# Side-chain requirements of an antibody Fv at a site on RTF1 homolog VIP5

A protein surface built largely from β-strands poses a mixed chemical problem: nonpolar side chains, backbone amides and charged groups lie close together, and a binder must compensate for the water it strips from the polar ones. The site examined here, on protein RTF1 homolog (VIP5) of Arabidopsis thaliana, is of this kind.

Target sequence: VPTFEDVKEVTIRRSKLAKWLMEPFFEELIVGCFVRVGIGRSKSGPIYRLCWVKNVDATDPDKTYKLENKTTHKYLNVVWGNETSAARWQMAMISDGHPLEEEYRQWIREVERTNGRMPTKQDISEKKEAIQRTNS

Starting antibody Fv: VH: QVQLVQSGAEVKKPGSSVKVSCKASGGTFSAYAIHWVRQAPGQGLEWMGIIIPMFDTAIYNQRFKGRVTITADESTSTAYMELSSLRSEDTAVYYCARGGEELKNFYYMDVWGQGTLVTVSS VL: DIVMTQTPLSLSVTPGQPASISCRSSQSLLYEWGKTKLHWYLQKPGQSPQLLIYEVSNRASGVPDRFSGSGSGTDFTLKISRVEAEDVGVYYCMQSIEYPYTFGQGTKLEIK

Predicted structure:
Amino acid sequence: VPTFEDVKEVTIRRSKLAKWLMEPFFEELIVGCFVRVGIGRSKSGPIYRLCWVKNVDATDPDKTYKLENKTTHKYLNVVWGNETSAARWQMAMISDGHPLEEEYRQWIREVERTNGRMPTKQDISEKKEAIQRTNS
Amino acid sequence: QVQLVQSGAEVKKPGSSVKVSCKASGGTFSAYAIHWVRQAPGQGLEWMGIIIPMFDTAIYNQRFKGRVTITADESTSTAYMELSSLRSEDTAVYYCARGGEELKNFYYMDVWGQGTLVTVSS
Amino acid sequence: DIVMTQTPLSLSVTPGQPASISCRSSQSLLYEWGKTKLHWYLQKPGQSPQLLIYEVSNRASGVPDRFSGSGSGTDFTLKISRVEAEDVGVYYCMQSIEYPYTFGQGTKLEIK
Repeated sequence: VPTFEDVKEVTIRRSKLAKWLMEPFFEELIVGCFVRVGIGRSKSGPIYRLCWVKNVDATDPDKTYKLENKTTHKYLNVVWGNETSAARWQMAMISDGHPLEEEYRQWIREVERTNGRMPTKQDISEKKEAIQRTNS
Repeated sequence: QVQLVQSGAEVKKPGSSVKVSCKASGGTFSAYAIHWVRQAPGQGLEWMGIIIPMFDTAIYNQRFKGRVTITADESTSTAYMELSSLRSEDTAVYYCARGGEELKNFYYMDVWGQGTLVTVSS
Repeated sequence: DIVMTQTPLSLSVTPGQPASISCRSSQSLLYEWGKTKLHWYLQKPGQSPQLLIYEVSNRASGVPDRFSGSGSGTDFTLKISRVEAEDVGVYYCMQSIEYPYTFGQGTKLEIK
């Protein structure tokens, strides 16, 4: 079972998504990573859910939106719990902050509740190395 | 094409509960949020809360805390709003609504149900 | 909670004339990346509300171009360049920067 630190190291922020958006390696890199999906703001601040990226959906070129200073029609299909939850999201809704331990615990509880899948520590190690090579 | 179809009008006694259904067609139900908004006779619109089915998360207007429960059933693409301990001032038309395209379905509501009149009288 | 204040509360307009409705929020509605979470709805007599304008100035699908929105921060305006009989109803602004979402009181538009 991956730890919070394992997941944190492969959680991709919105600014990185925007930076890598047009790179040929984009989909291969971010599939299998985590993102924090925003679900609105309370008086206490923004509310996020930590989700696992399953694929990039670019099949509808007419559905464009602004991601920071860029325009794109790429969306993330992400999972919360198990595959039946899969849903498509704008990357503009992804946090530019780091995950919180409570968000990780929420993700773990939902995976357990739904008998969902999670990455292995090896999967995360390989993804971390891929991210590091891209940053060099 | 996205449509929201609500259950029929109800007449209730004070102290009872009502559960209004909202069936969505079109699009991916789990990716959308369903809002509930009510309107008392001759009055304006009042946001009651939202459910985000993907995350099984409901967020409520504190004005209604303890009396409102919003749920969703992904298998039937149906959201529900249950209001308990009804009083005469709960007489209103209750609407469900969601954003049109999956992109912005938290922030504004471009698909609305037809409304469900709930009348609370002795 | 964020208070939304509309003026006027009632407006009577001769067909073909312009109309203007003001909405003021108790806090800034500016969101990330220049987006502003202020929206307008129209409720025609006997109907459900319908989205008119989203994020200040973007017309919803099927909304005629005689409707326009403007504003920033806390002050917003909906304009109708030439009022038609089908425009009668109650206009509401709504903020969605923060839960709970809140509406203005409504502005009833009537034809003289």

All structures are predicted, and all binding changes are computed from them rather than measured. Binder residues carry the prefix H: (heavy chain) or L: (light chain), and target residues have none. Numbering is sequential along each chain, with no antibody scheme applied. Each mutant is made from, and compared with, the best design so far.

## 1. H:M54F, H:L103Q and L:P100Q

Predicted binding after H:M54F, H:L103Q and L:P100Q is about the same. In CDR-H2, H:M54 lies against V78, A87 and W89, whereas phenylalanine covers V79, W80 and S85 through A87. In CDR-H3, H:Q103 keeps the leucine's contact with Q90 and adds a hydrogen bond to its backbone. L:Q100, like the proline, only grazes K43. These changes bring no clear net gain, and the starting design is retained.

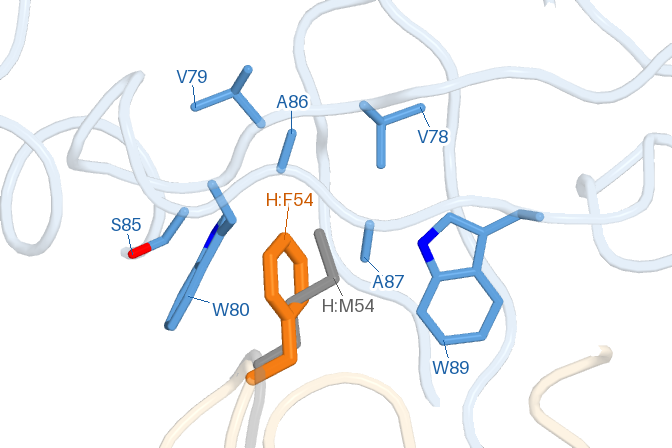
H:M54F beside target V78, W80, A87 and W89, with the old side chain gray, the new one orange and target residues blue. Each close-up shows one of several predicted models, with close polar atoms joined by dashes; the text goes by what most predictions agree on, which may be fewer bonds.

## 2. H:F55A

With H:F55A, modelled binding drops sharply. H:F55 of CDR-H2 sits among V37, I39, R49, C51, W80 and W89. Alanine retains only the contact with I39, plus a hydrogen bond from its own backbone to W80. The likely cost is the emptying of a largely hydrophobic pocket. The mutation is not kept.

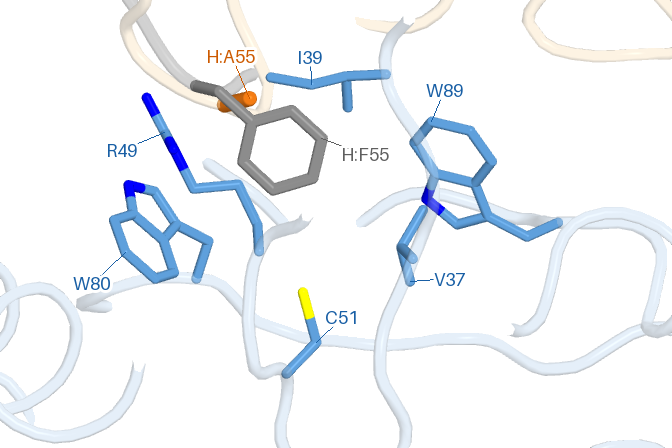
H:F55A with target V37, I39, R49, C51, W80 and W89.

## 3. H:M54W and H:F106V

Per the model, binding after H:M54W and H:F106V moves downward. H:W54 touches W89 but loses V78 and A87. In CDR-H3, H:F106 rests against I39, W89 and M93, while the shorter valine scarcely reaches I39 and G40. Lost nonpolar contact is a plausible cause, although this mutant alone cannot apportion it. The starting design remains the best so far.

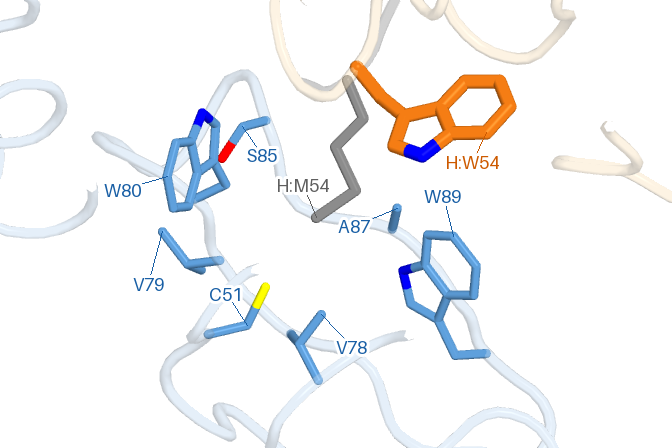
H:M54W with target residues including V78, W80, A87 and W89.

## 4. H:K104D, H:F106Y and L:E98D

Together, H:K104D, H:F106Y and L:E98D appear to leave predicted affinity slightly higher. H:K104 has no stable partner, whereas aspartate meets Q90 and M93. H:Y106 preserves the phenylalanine's contacts and adds hydrogen bonds to the backbone of G38, I39 and G40. Tyrosine suits such a place because its ring covers nonpolar groups while its hydroxyl can pair with the accessible backbone around glycines.

In CDR-L3, L:D98 exchanges the glutamate's contacts with S42 and K43 for a salt bridge to R41. Any of the three mutations could supply the gain, and all are carried forward.

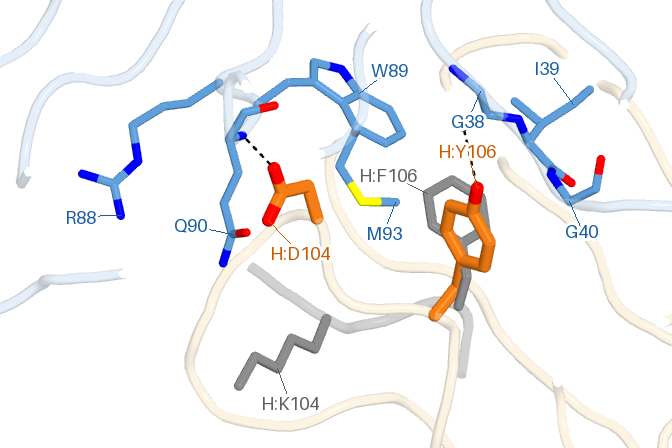
H:F106Y and H:K104D with target G38, I39, G40, W89, Q90 and M93.

## 5. H:I52S

What H:I52S produces is far weaker predicted binding. H:I52 of CDR-H2 leans on I39, a pairing of two branched nonpolar side chains. The serine mutant cannot be placed reliably on the target, so its contacts are unknown. A small polar residue may fail to cover I39 or to support the loop. Isoleucine stays.

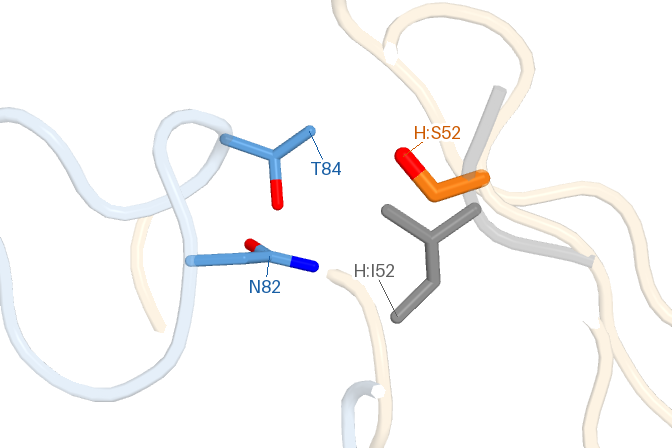
H:I52S near target N82 and T84, with the previous binder superimposed on the mutant's pose.

## 6. L:Y99W

Computed binding after L:Y99W is much weaker. L:Y99 of CDR-L3 hydrogen-bonds to the I39 backbone, lies along G40 and R41, and pairs its own backbone with that of R41. Tryptophan is bulkier and lacks the hydroxyl, so it may not fit this strand. That explanation is tentative because the mutant's binding geometry is uncertain. The mutation is discarded.

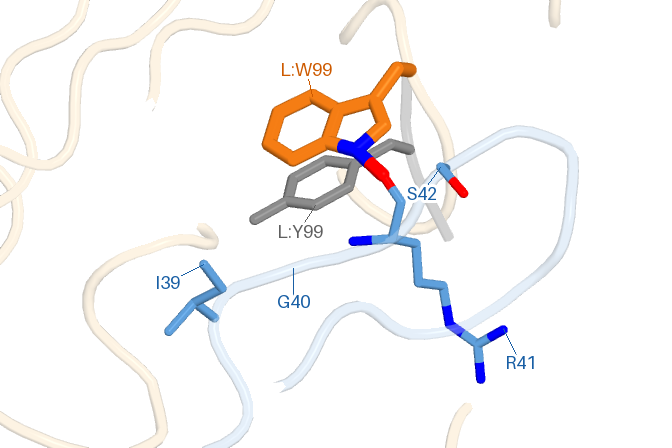
L:Y99W with target I39, G40, R41 and S42.

## 7. H:I59L

With H:I59L, binding holds roughly steady, per the model. H:I59 of CDR-H2 only brushes I39 and I47. Leucine makes firmer contact with I47, as does L:Y99, but H:Y106 loses contact with W89. These small shifts may offset one another, and the best design so far is unchanged.

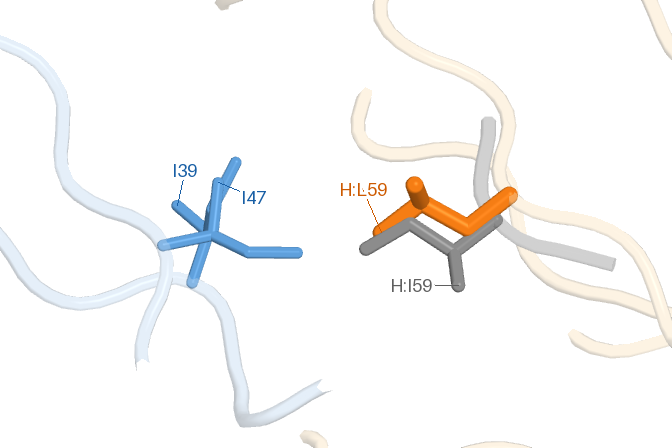
H:I59L with target I39 and I47.

## 8. L:K37F

After L:K37F, modelled binding moves upward relative to the best design so far. Neither lysine nor phenylalanine at this CDR-L1 position contacts the target consistently, so direct contacts do not explain the gain. Nearby, L:W33 leaves E68 for G38 and A92, which suggests an indirect effect on how the loop sits. H:M54 also trades W89 for A86, and H:Y106 loses its close fit against G40. The mutation is carried forward.

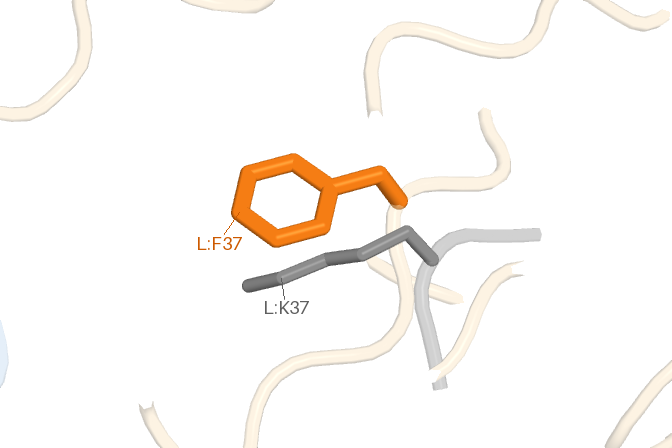
L:K37F, with no target residue near enough to be drawn.

## 9. H:M54W

On its own, H:M54W seems to leave predicted affinity about where it was. H:M54 now touches V78, W80 and S85 through A87. Tryptophan keeps these, adds V79 and hydrogen-bonds to S85. Elsewhere, L:W33 gains a hydrogen bond to Y48, while H:E102 loses a salt bridge with K63.

The tolerance of tryptophan points to H:F106V as the likelier liability in mutant 3, although the backgrounds differ. Methionine is retained.

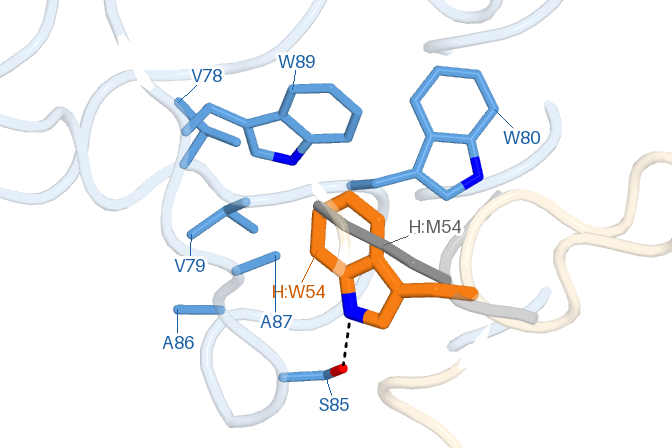
H:M54W with target V78, V79, W80, S85, A86 and A87.

## 10. H:M54D

H:M54D yields weaker computed binding. Of the methionine's partners, aspartate keeps only S85. The contacts of H:I52 with I39 and L:W33 with G38 also disappear, while polar contacts elsewhere are both gained and lost. A short, charged side chain is probably a poor match for the mostly nonpolar patch around V78, W80 and A87. The mutation is not kept.

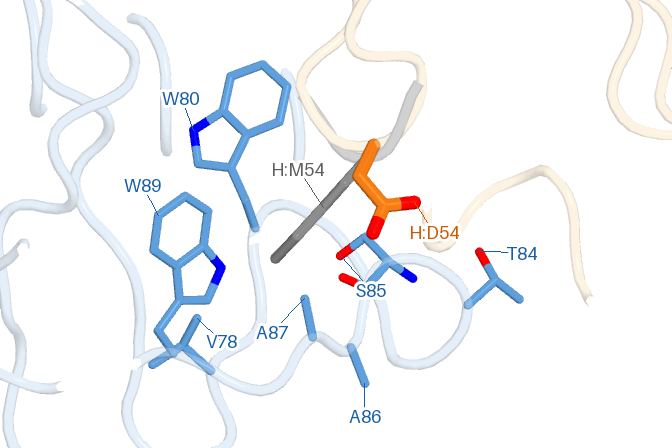
H:M54D with target residues including V78, W80, S85 and A87.

## 11. H:M54F and H:E102Q

Predicted binding after H:M54F and H:E102Q is slightly stronger. H:F54 gives up V78 but still covers W80 and S85 through A87. In CDR-H3, H:Q102 replaces the glutamate's salt bridge to K63 by lying against R88 and hydrogen-bonding to it. H:D104 gains a hydrogen bond to Q90, and L:W33 reaches Y48. The neutral amide may help CDR-H3 settle along R88 to Q90, but neither mutation is tested alone. Both are carried forward.

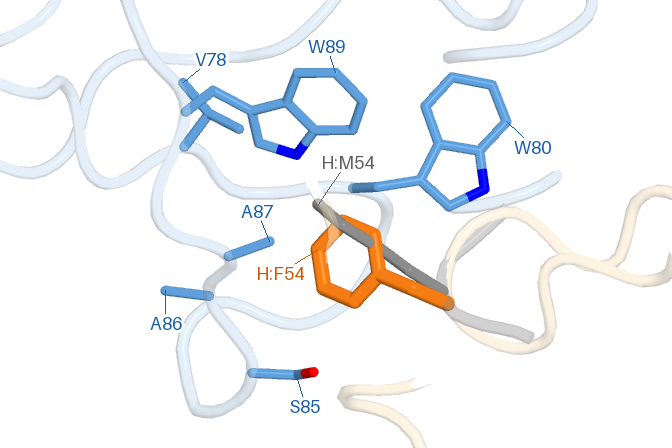
H:M54F with target V78, W80, S85, A86, A87 and W89.

## 12. H:F54A and H:D104H

With H:F54A and H:D104H, modelled binding drops slightly. Alanine keeps S85 but loses W80, A86 and A87. H:H104 gives up the aspartate's hydrogen bonds to Q90, bonds instead to the R88 backbone, and spreads across Y75, W89, Q90 and M93. H:Q102 loses R88, and H:I52 loses I39. The histidine's broader contact may partly offset these losses, but the effects cannot be separated. Neither mutation is kept.

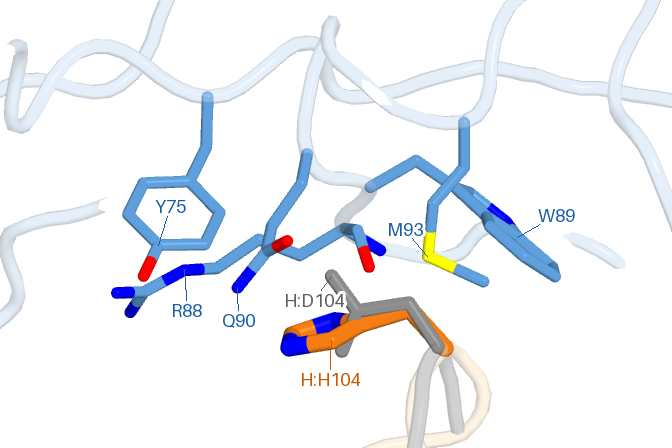
H:D104H with target Y75, R88, W89, Q90 and M93.

## 13. L:Y99L

Per the model, binding after L:Y99L moves slightly downward. Leucine preserves the backbone pairing with R41 and lies along G40, R41 and S42, but loses the hydrogen bond to I39 and the contact with I47. Set beside the large penalty for tryptophan, this suggests that fitting along the strand matters more than aromatic character. Tyrosine stays.

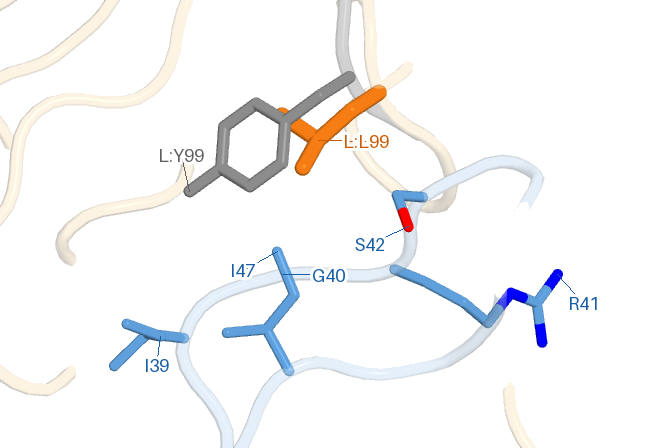
L:Y99L with target I39, G40, R41, S42 and I47.

## 14. H:F55I and H:I59R

It would seem that H:F55I and H:I59R leave predicted affinity far lower. The model finds no dependable arrangement for this complex, so new contacts cannot be assigned. Isoleucine may underfill the pocket occupied by H:F55, consistent with the alanine result. Arginine may also be unfavorable, bringing bulk and charge close to I39 and I47. Both mutations are discarded.

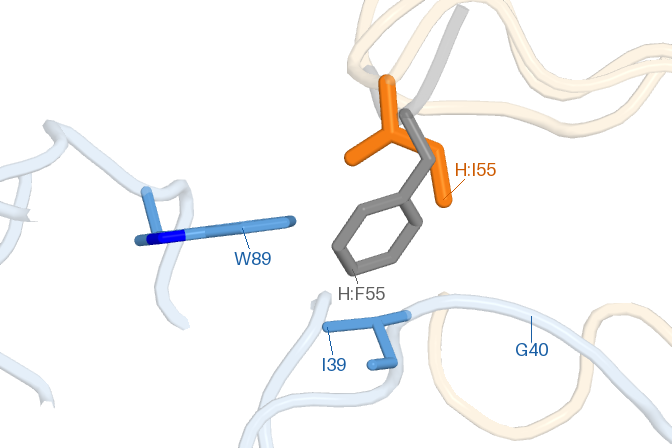
H:F55I near target I39, G40 and W89, with the previous binder superimposed on the mutant's pose.

## The best design and what the site favors

Mutant 11 is the best design overall. It differs from the start by H:M54F, H:E102Q, H:K104D, H:F106Y, L:K37F and L:E98D. Its predicted binding is far stronger than that of the start, and its interface is modelled with confidence.

Final sequence: VH: QVQLVQSGAEVKKPGSSVKVSCKASGGTFSAYAIHWVRQAPGQGLEWMGIIIPFFDTAIYNQRFKGRVTITADESTSTAYMELSSLRSEDTAVYYCARGGEQLDNYYYMDVWGQGTLVTVSS VL: DIVMTQTPLSLSVTPGQPASISCRSSQSLLYEWGKTFLHWYLQKPGQSPQLLIYEVSNRASGVPDRFSGSGSGTDFTLKISRVEAEDVGVYYCMQSIDYPYTFGQGTKLEIK

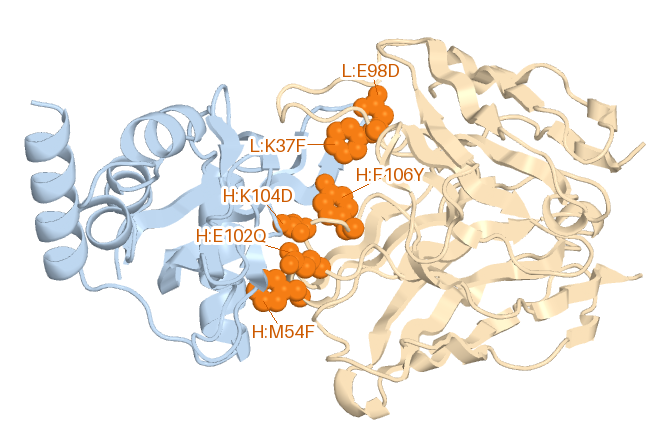
The final complex, with the target pale blue, the binder pale orange and side chains that differ from the start as orange spheres.

The predictions favor a hydrophobic core around I39, W80 and W89, with phenylalanine at H:55 filling the pocket and isoleucine at H:52 against I39. Along the strand from G38 to R41, they favor side chains that combine surface coverage with hydrogen bonds to the target backbone, as L:Y99 and H:Y106 do. H:54 is more permissive and accepts methionine, phenylalanine or tryptophan.

Around this core, the favored design pairs H:Q102 with R88, H:D104 with Q90 and L:D98 with R41. These residues, like H:Y106, are supported only in combination with other mutations. Phenylalanine at L:37 helps on its own, possibly by positioning L:W33.

The predictions argue against shrinking H:F55, placing a small polar residue at H:52, putting aspartate at H:54 or enlarging L:Y99 to tryptophan. Removing the aromatic ring at H:106 is probably also unfavorable.